Researcher: The target is DNA polymerase subunit beta from the TACK group, possibly just one domain of it.

Target sequence: MQRNIPEKIIKTIERLISELSKKYKIKEVYLFGSYAKGVWIKTSDIDLVVVSDDFEGIDFMTRLDIINRIIWEKRIRPFIEVIPLTPKELEEKKKYSAVIMDAKKYWIRIL

Starting nanobody, numbered sequentially along its chain: QVQLVESGGGLVQPGRSLRLSCAASGYTSRIFLVAWYRQAPGKQRELVASIDMLDRTKYADSVKGRFTISRDNGKNTVYLQMNSLKPEDTAVYYCNVVGSDYWGQGTQVTVSS

Predicted complex (target, then binder):
């Protein structure tokens, strides 16, 4: 399986994590989807799970709105699809979410 | 899959220092969370130190203040500087990306008088 992730993609991920770290204490980050599987194409989205205790008390859609606004304002491209979870939510999704149960078999931990 | 190769182990006296190196065979990427582990005879492999793409580091309590993990992005190499070595640090040391089941041969560190 080829996991040679392009430098542009690595830099894009680094930029987002750096910007998010200004607002949140980020505990874990996982890369999944086509880039983690080695089956990406030029138009593939970047898929991340971002874990922080600081998401506690913030509903999921609000987390997405904040993160997507940062992506838009900082012109972070290509687009990154973020699943923003607390540690407790991640552990629950590992048991019950088909997406996370599949992704954890191959995902790359980057933080 | 990423393959990492360990080097730099040896036999040293207590109180001395060693620097271990962890280099990728072929292509490497700084995106990976990389960790050093160690395994002494008859014991389970344990995490020693880790470094992520933001250069954030974590250490086992037993090595804090004595060991330093670092990265040389120009050479795509991760290091473990081990100072003030003790006999209890004797083990085979491994580096790996966190979550990988593929392990290299490791590098032996022996601390003895």
């Amino acid at each position: 399986m080829q996991r040679n992730i392009p430098e542009k993609i690595i830099k894009t991920i680094e930029r987002l994590i750096s910007e998010l770290s200004k607002k949140y204490k980020i505990k874990e980050v996982y890369l999944f989807g086509s880039y983690a599987k080695g089956v990406w194409i030029k138009t593939s989205d970047i898929d991340l799970v971002v874990v922080s205790d600081d998401f506690e008390g913030i509903d999921f859609m609000t987390r997405l709105d904040i993160i997507n606004r940062i992506i838009w304002e900082k012109r972070i491209r290509p687009f990154i699809e973020v699943i923003p979870l607390t540690p407790k939510e991640l552990e629950e999704k590992k048991k019950y979410s088909a997406v996370i149960m599949d992704a954890k078999k191959y995902w790359i931990r980057i933080l | 899959q990423v393959q990492l190769v360990e080097s730099g182990g040896g036999l040293v006296q207590p109180g001395r220092s060693l620097r271990l190196s962890c280099a990728a065979s072929g292509y490497t990427s700084r995106i990976f969370l990389v960790a050093w582990y160690r395994q002494a005879p008859g014991k389970q492999r344990e995490l020693v130190a880790s470094i992520d793409m933001l250069d954030r580091t974590k250490y086992a309590d037993s090595v804090k203040g004595r060991f330093t993990i670092s990265r040389d992005n120009g050479k795509n190499t991760v290091y473990l500087q081990m100072n003030s070595l003790k006999p209890e640090d004797t083990a085979v040391y491994y580096c790996n990306v966190v979550g990988s089941d593929y392990w290299g041969q490791g590098t032996q560190v022996t601390v003895s008088s």

Modeller: All structures and outcomes here are computed rather than measured, with each change judged by how its predicted interface scores.

Researcher: The first trial makes R30->P, F32->L and D52->N in the binder. R30 forms salt bridges with target E7 and E14, F32 lies against target I108, and D52 meets target L111. What happens?

Modeller: The trio is predicted to destabilize the complex greatly, leaving no reliable binding arrangement. Proline cannot form arginine's salt bridges and restricts the backbone, but any of the three could be responsible.

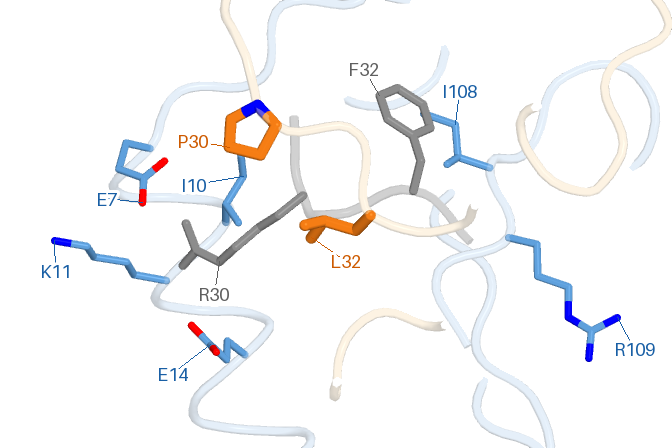
R30->P and F32->L overlaid on the earlier pose near target E7, E14 and I108, with old side chains gray, new ones orange and target residues blue. Each close-up shows one of several predicted models, with close polar atoms joined by dashes; the text follows the consensus of the predictions, so the two can differ.

Researcher: Back on the starting design, what about M53->L? This CDR2 methionine touches target I13, E14, I110 and L111.

Modeller: It is far superior by the score and becomes the running best. Leucine keeps only E14 and I110, so the contacts don't explain the gain. Perhaps its less flexible side chain suits this site between the target's helix and strand.

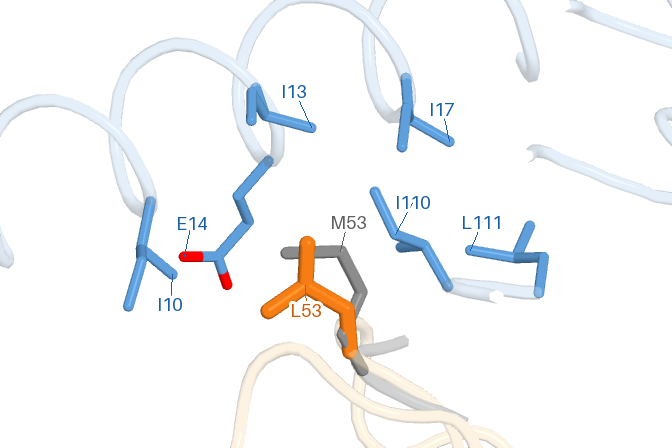
M53->L near target I13, E14, I110 and L111.

Researcher: In CDR1, I31 nestles among target I5, I10 and I110. How does I31->L compare?

Modeller: It is predicted to bind worse than the running best, so isoleucine stays. Leucine makes no lasting contact with the target. The two are equally large, which suggests that this hydrophobic patch favors isoleucine's branch close to the backbone.

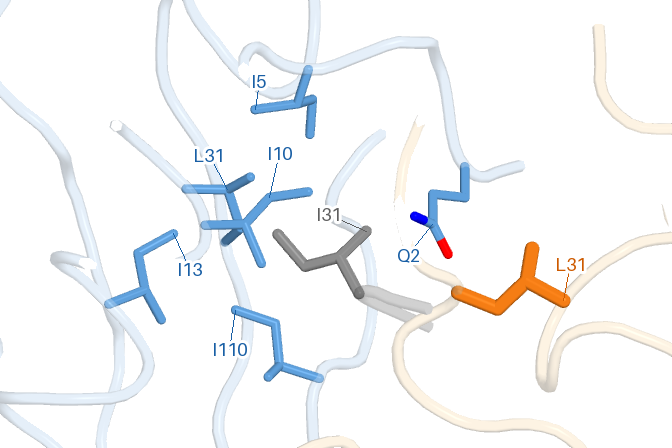
I31->L near target I5, I10 and I110.

Researcher: Next come Y27->E, L33->I and D52->E. Y27 touches target N4 and D52 touches target L111. L33 rests on target R109 and L111, with a backbone-to-backbone hydrogen bond to R109.

Modeller: The variant is far inferior by the score and is dropped. Its placement on the target is too uncertain to read contacts from, so the loss cannot be assigned to one replacement.

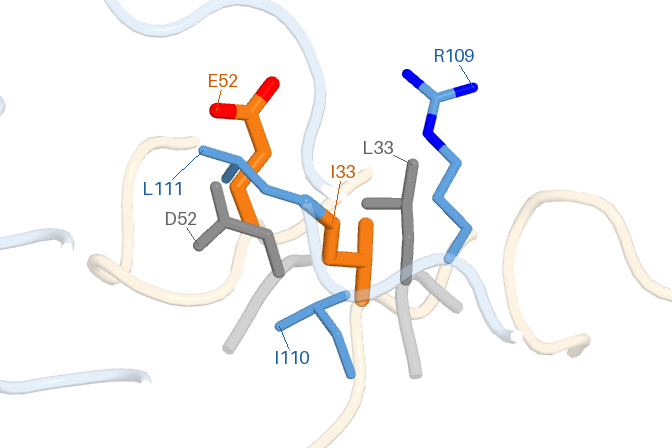
L33->I and D52->E beside target R109, I110 and L111.

Researcher: And Y27->N, R30->Y and D52->Q? Y27 and D52 still meet target N4 and L111, while R30 pairs with target E7 and E14 and leans on I10.

Modeller: Predicted binding is much worse, again without a trustworthy arrangement, and the running best stands. Tyrosine lacks the positive charge that complements those glutamates. However, all three combinations so far also replace D52, so R30 may not be the cause.

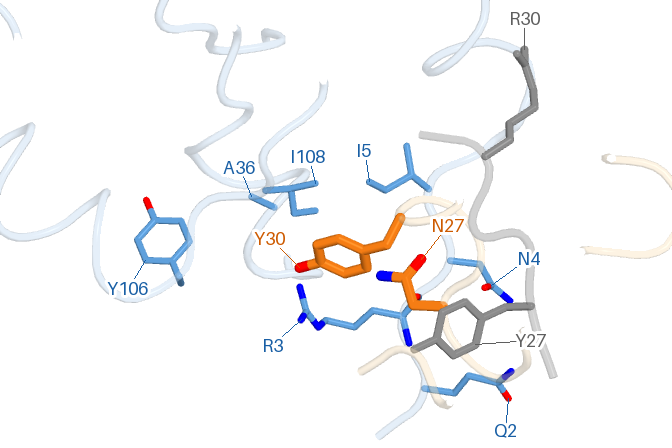
R30->Y and Y27->N overlaid on the earlier pose, with target R3, N4 and I5.

Researcher: What do S29->L, F32->Y and G99->D do? F32 lies against target I108, and the other two have no steady contact.

Modeller: Together they are predicted to stabilize the complex, and all three enter the running best. Y32 keeps I108, L29 makes no regular contact, and D99 in CDR3 forms a salt bridge with target R109. Binder Y27 also shifts from target N4 to R3. The new charge pair is a plausible contributor, though it is not tested alone.

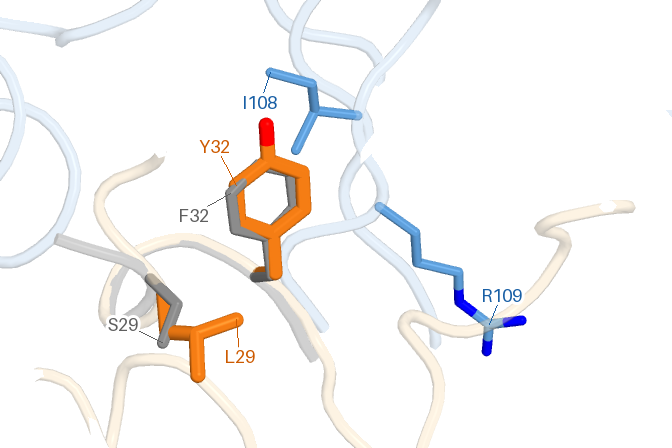
F32->Y and S29->L with target I108 and R109.

Researcher: Now T28->I with L53->D. T28 touches target I10. L53 sits against target E14 and I110, and its backbone hydrogen-bonds to that of I110.

Modeller: By the score this pair is far inferior, with no dependable placement, and neither is kept. Aspartate would put a negative charge beside E14 in a largely hydrophobic site, a likely problem, although the replacement at 28 may contribute.

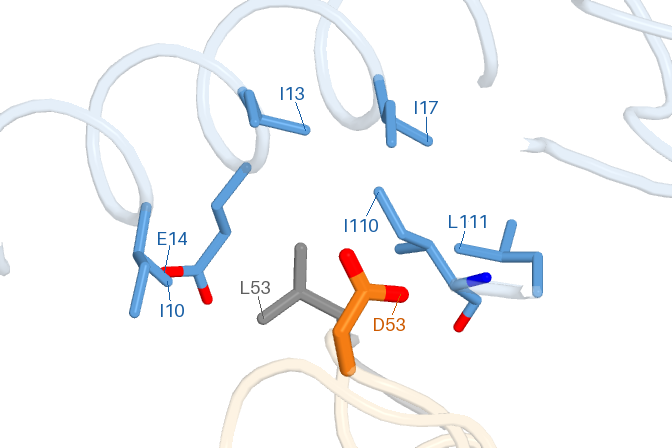
L53->D overlaid on the earlier pose near target E14 and I110.

Researcher: Suppose we make L33->V and L53->V. L33 contacts target R109 and L111, L53 contacts target E14 and I110, and each has a backbone hydrogen bond to that strand.

Modeller: The pair is predicted to destabilize the complex, so both leucines remain. The valines keep those contacts and bonds, and V33 adds target I110, but binder D99 loses its salt bridge to R109. That loss, or looser filling by shorter side chains, could account for the result.

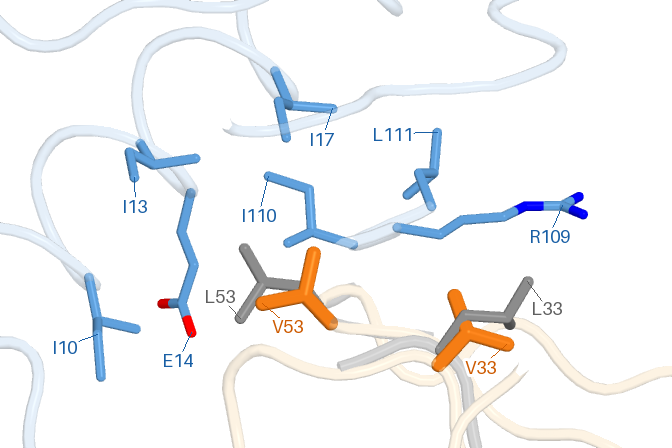
L53->V and L33->V near target E14, R109, I110 and L111.

Researcher: How about G26->L and T28->R? G26 only grazes target R3 and N4, and T28 rests on target I10.

Modeller: The score is essentially unchanged, and the running best stays. L26 just brushes N4. R28 keeps I10 and adds hydrogen bonds involving the backbone at target N4 and I5. Such bonds on an exposed loop may do little more than replace bonds to water.

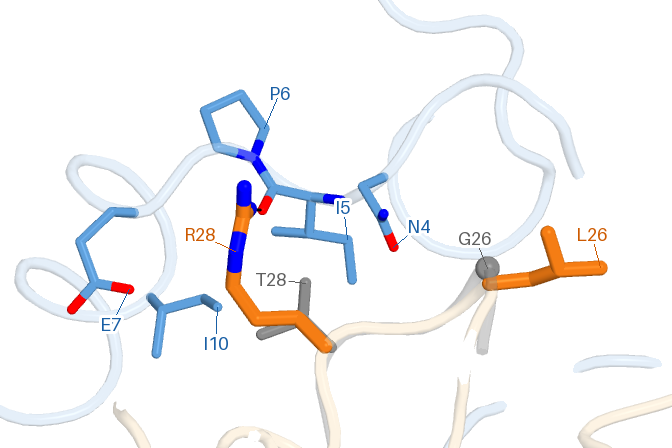
T28->R and G26->L near target N4, I5 and I10.

Researcher: Take L53->I with V98->E. L53 has its contacts with target E14 and I110, and V98 in CDR3 lies against target R109.

Modeller: This variant is predicted to bind worse and is set aside. E98 forms a salt bridge with R109, but binder D99 loses its own, so one charge pair merely replaces another. I53 keeps E14 and the backbone bond but stops packing against I110, and binder L33 loses target L111. Weaker packing may be the cost.

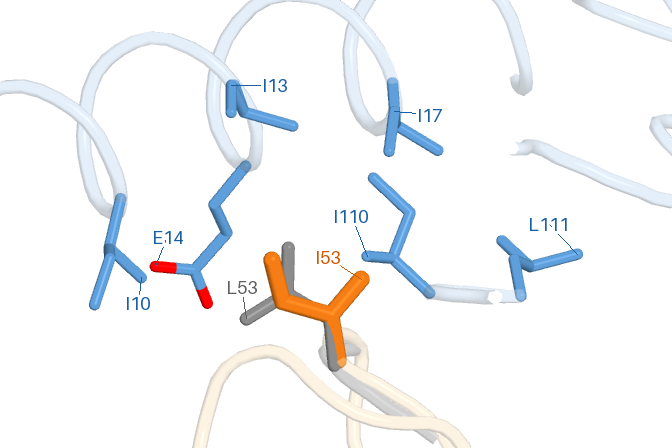
L53->I near target E14 and I110.

Researcher: What of V34->T and L54->M? V34 has no stable target contact, while L54 touches E14 and I17 on the target's helix.

Modeller: The result is superior by the score, and both replacements join the running best. M54 keeps those partners and adds target S18 and L111, while binder L53 gains target I10. T34 makes no steady contact. Methionine's longer reach probably helps span helix and strand, but an indirect effect of T34 remains possible.

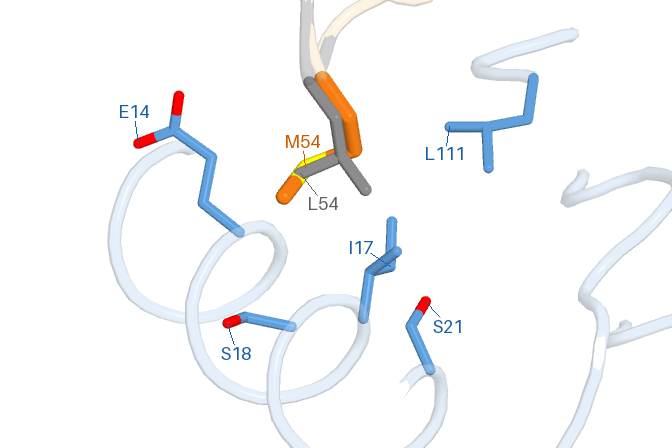
L54->M near target E14, I17, S18 and L111.

Researcher: Here is D52->N by itself. The aspartate sits against target L111.

Modeller: It is predicted to destabilize the complex severely, so D52 stays. Asparagine still touches L111, but binder R56 loses both its contact with L111 and its hydrogen bond to the backbone of target I26. The aspartate's charge and short reach may hold R56 in position. That would fit the earlier combinations containing N, E or Q here.

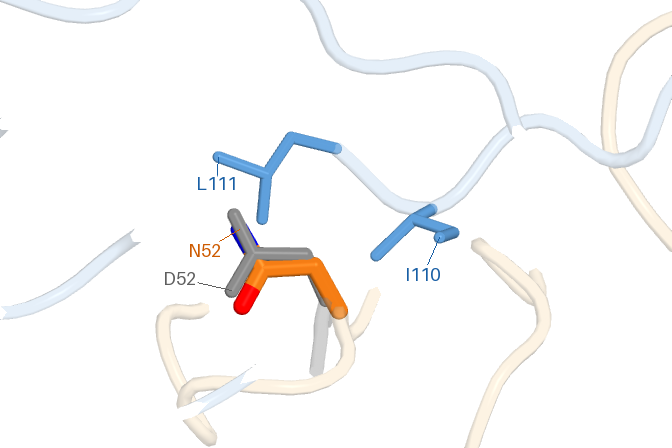
D52->N beside target I110 and L111.

Researcher: Consider Y27->H, L53->N and M54->A. Y27 now touches target Q2, L53 contacts target I10, E14 and I110, and M54 covers target E14, I17, S18 and L111.

Modeller: The design is predicted to bind far worse, has no credible placement, and is discarded. Making 53 polar while shortening 54 probably removes much of CDR2's hydrophobic surface, though the three effects cannot be separated.

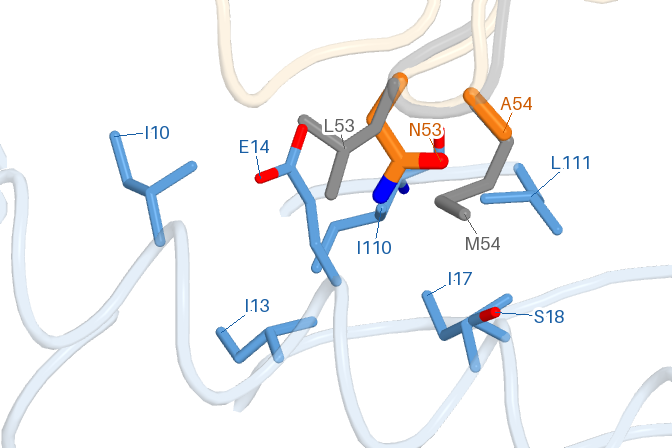
L53->N and M54->A overlaid on the earlier pose near target I10, E14, I17 and I110.

Researcher: Does G26->Q make a difference? The glycine only skims target R3 and N4.

Modeller: Predicted stability is about the same, and glycine is retained. Glutamine skims the same two residues. As with leucine earlier, the position seems too peripheral for a side chain to add much.

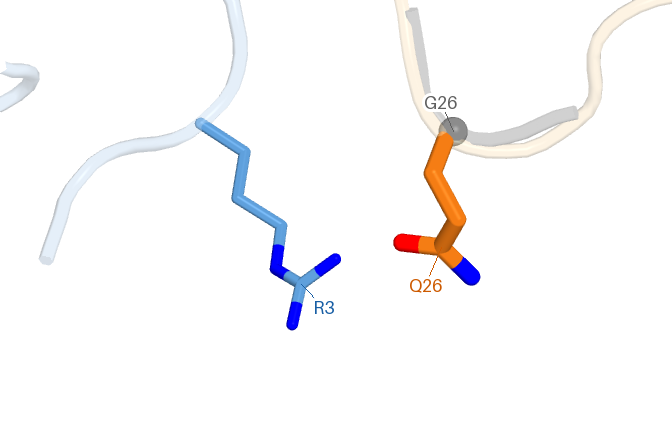
G26->Q near target R3.

Researcher: And L33->W? Leucine lies across target R109 and L111, with its backbone bonded to that of R109.

Modeller: Tryptophan is inferior by the score and isn't carried forward. It keeps those contacts, and binder Y27 gains a backbone hydrogen bond with target N4, but binder L53 loses target I10. The bulky ring may shift how the neighboring loop sits.

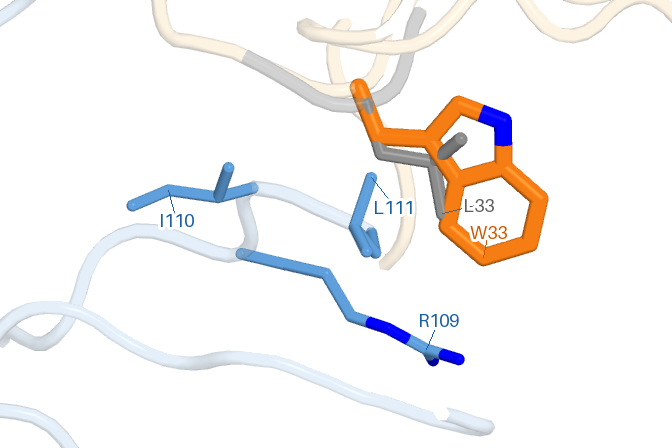
L33->W beside target R109, I110 and L111.

Researcher: What about L33->Y, replacing that same leucine against target R109 and L111?

Modeller: A large destabilization is predicted, so L33 remains. Tyrosine touches both residues but loses the backbone hydrogen bond to R109. Binder M54 also loses target S18, while binder R56 gains a bond to the backbone of target K27. Size alone can't explain this, since tryptophan does less harm. The broken backbone pairing is a likelier reason.

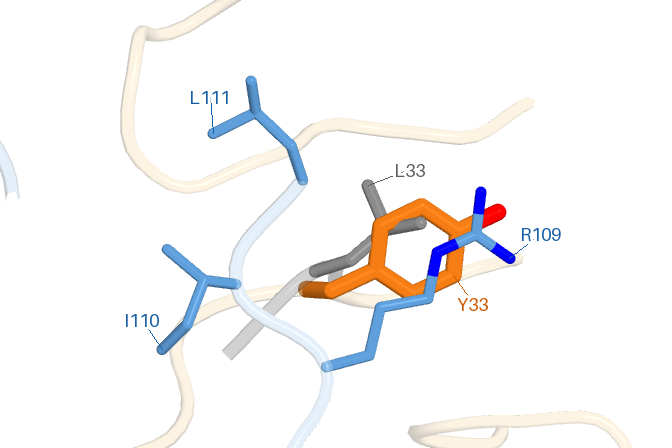
L33->Y beside target R109, I110 and L111.

Researcher: How does L53->I fare alone? Leucine contacts target I10, E14 and I110, with its backbone bond to I110.

Modeller: It is predicted to bind worse, and leucine is kept. I53 retains I10, E14 and the bond, but again stops packing against I110. Binder M54 loses target L111, binder R56 loses its bond to target I26, and binder T28 trades target I10 for a hydrogen bond to N4. Branching next to the backbone seems to fit poorly here, consistent with the valine variant.

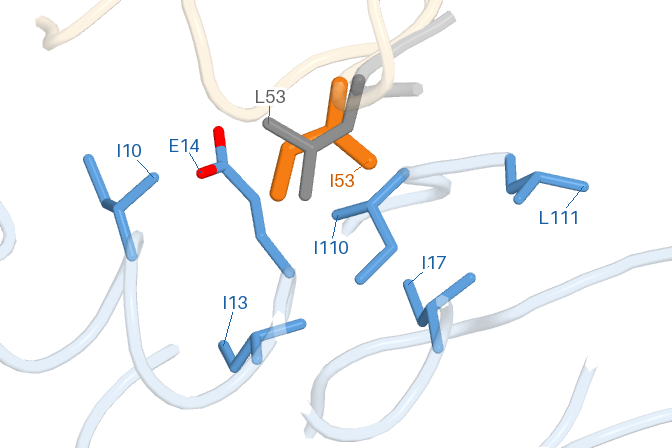
L53->I near target I10, E14 and I110.

Researcher: Which design is best overall?

Modeller: The one carrying S29->L, F32->Y, V34->T, M53->L, L54->M and G99->D. It is predicted to bind far better than the start, with a confidently modelled interface.

Final sequence: QVQLVESGGGLVQPGRSLRLSCAASGYTLRIYLTAWYRQAPGKQRELVASIDLMDRTKYADSVKGRFTISRDNGKNTVYLQMNSLKPEDTAVYYCNVVDSDYWGQGTQVTVSS

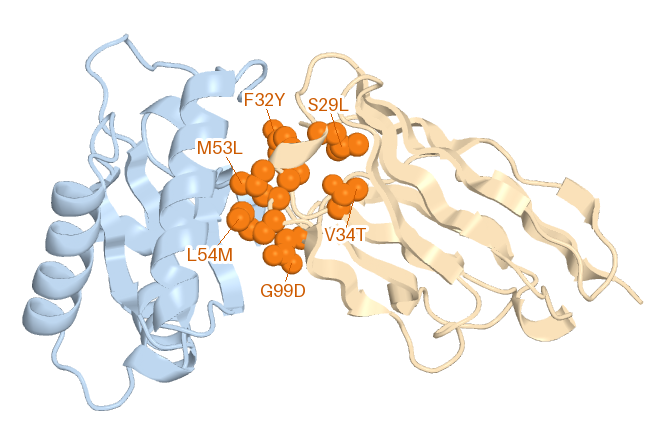
The final complex, with the target pale blue, the binder pale orange and side chains that differ from the start as orange spheres.

Researcher: So what does this target want from a binder?

Modeller: The predictions favor CDR1 and CDR2 covering the hydrophobic surface between the target's helix, around I10 to I17, and its strand from I108 to L111. Binder positions 33 and 53 pair with that strand's backbone, and leucine does best at both. Isoleucine suits 31, and D52 appears to support binder R56.

The best design also has R30 facing the target's glutamates, an aromatic at 32 and methionine at 54, though none is tested alone. The salt bridge from binder D99 is less certain, as it isn't among the final contacts. Positions 26 and 28 tolerate some change without gain.

The predictions argue against replacing D52, leucine at 31, aromatics at 33 and isoleucine at 53, and more tentatively against polar residues at 53. Shape matters throughout, since even swapping leucine and isoleucine can weaken predicted binding.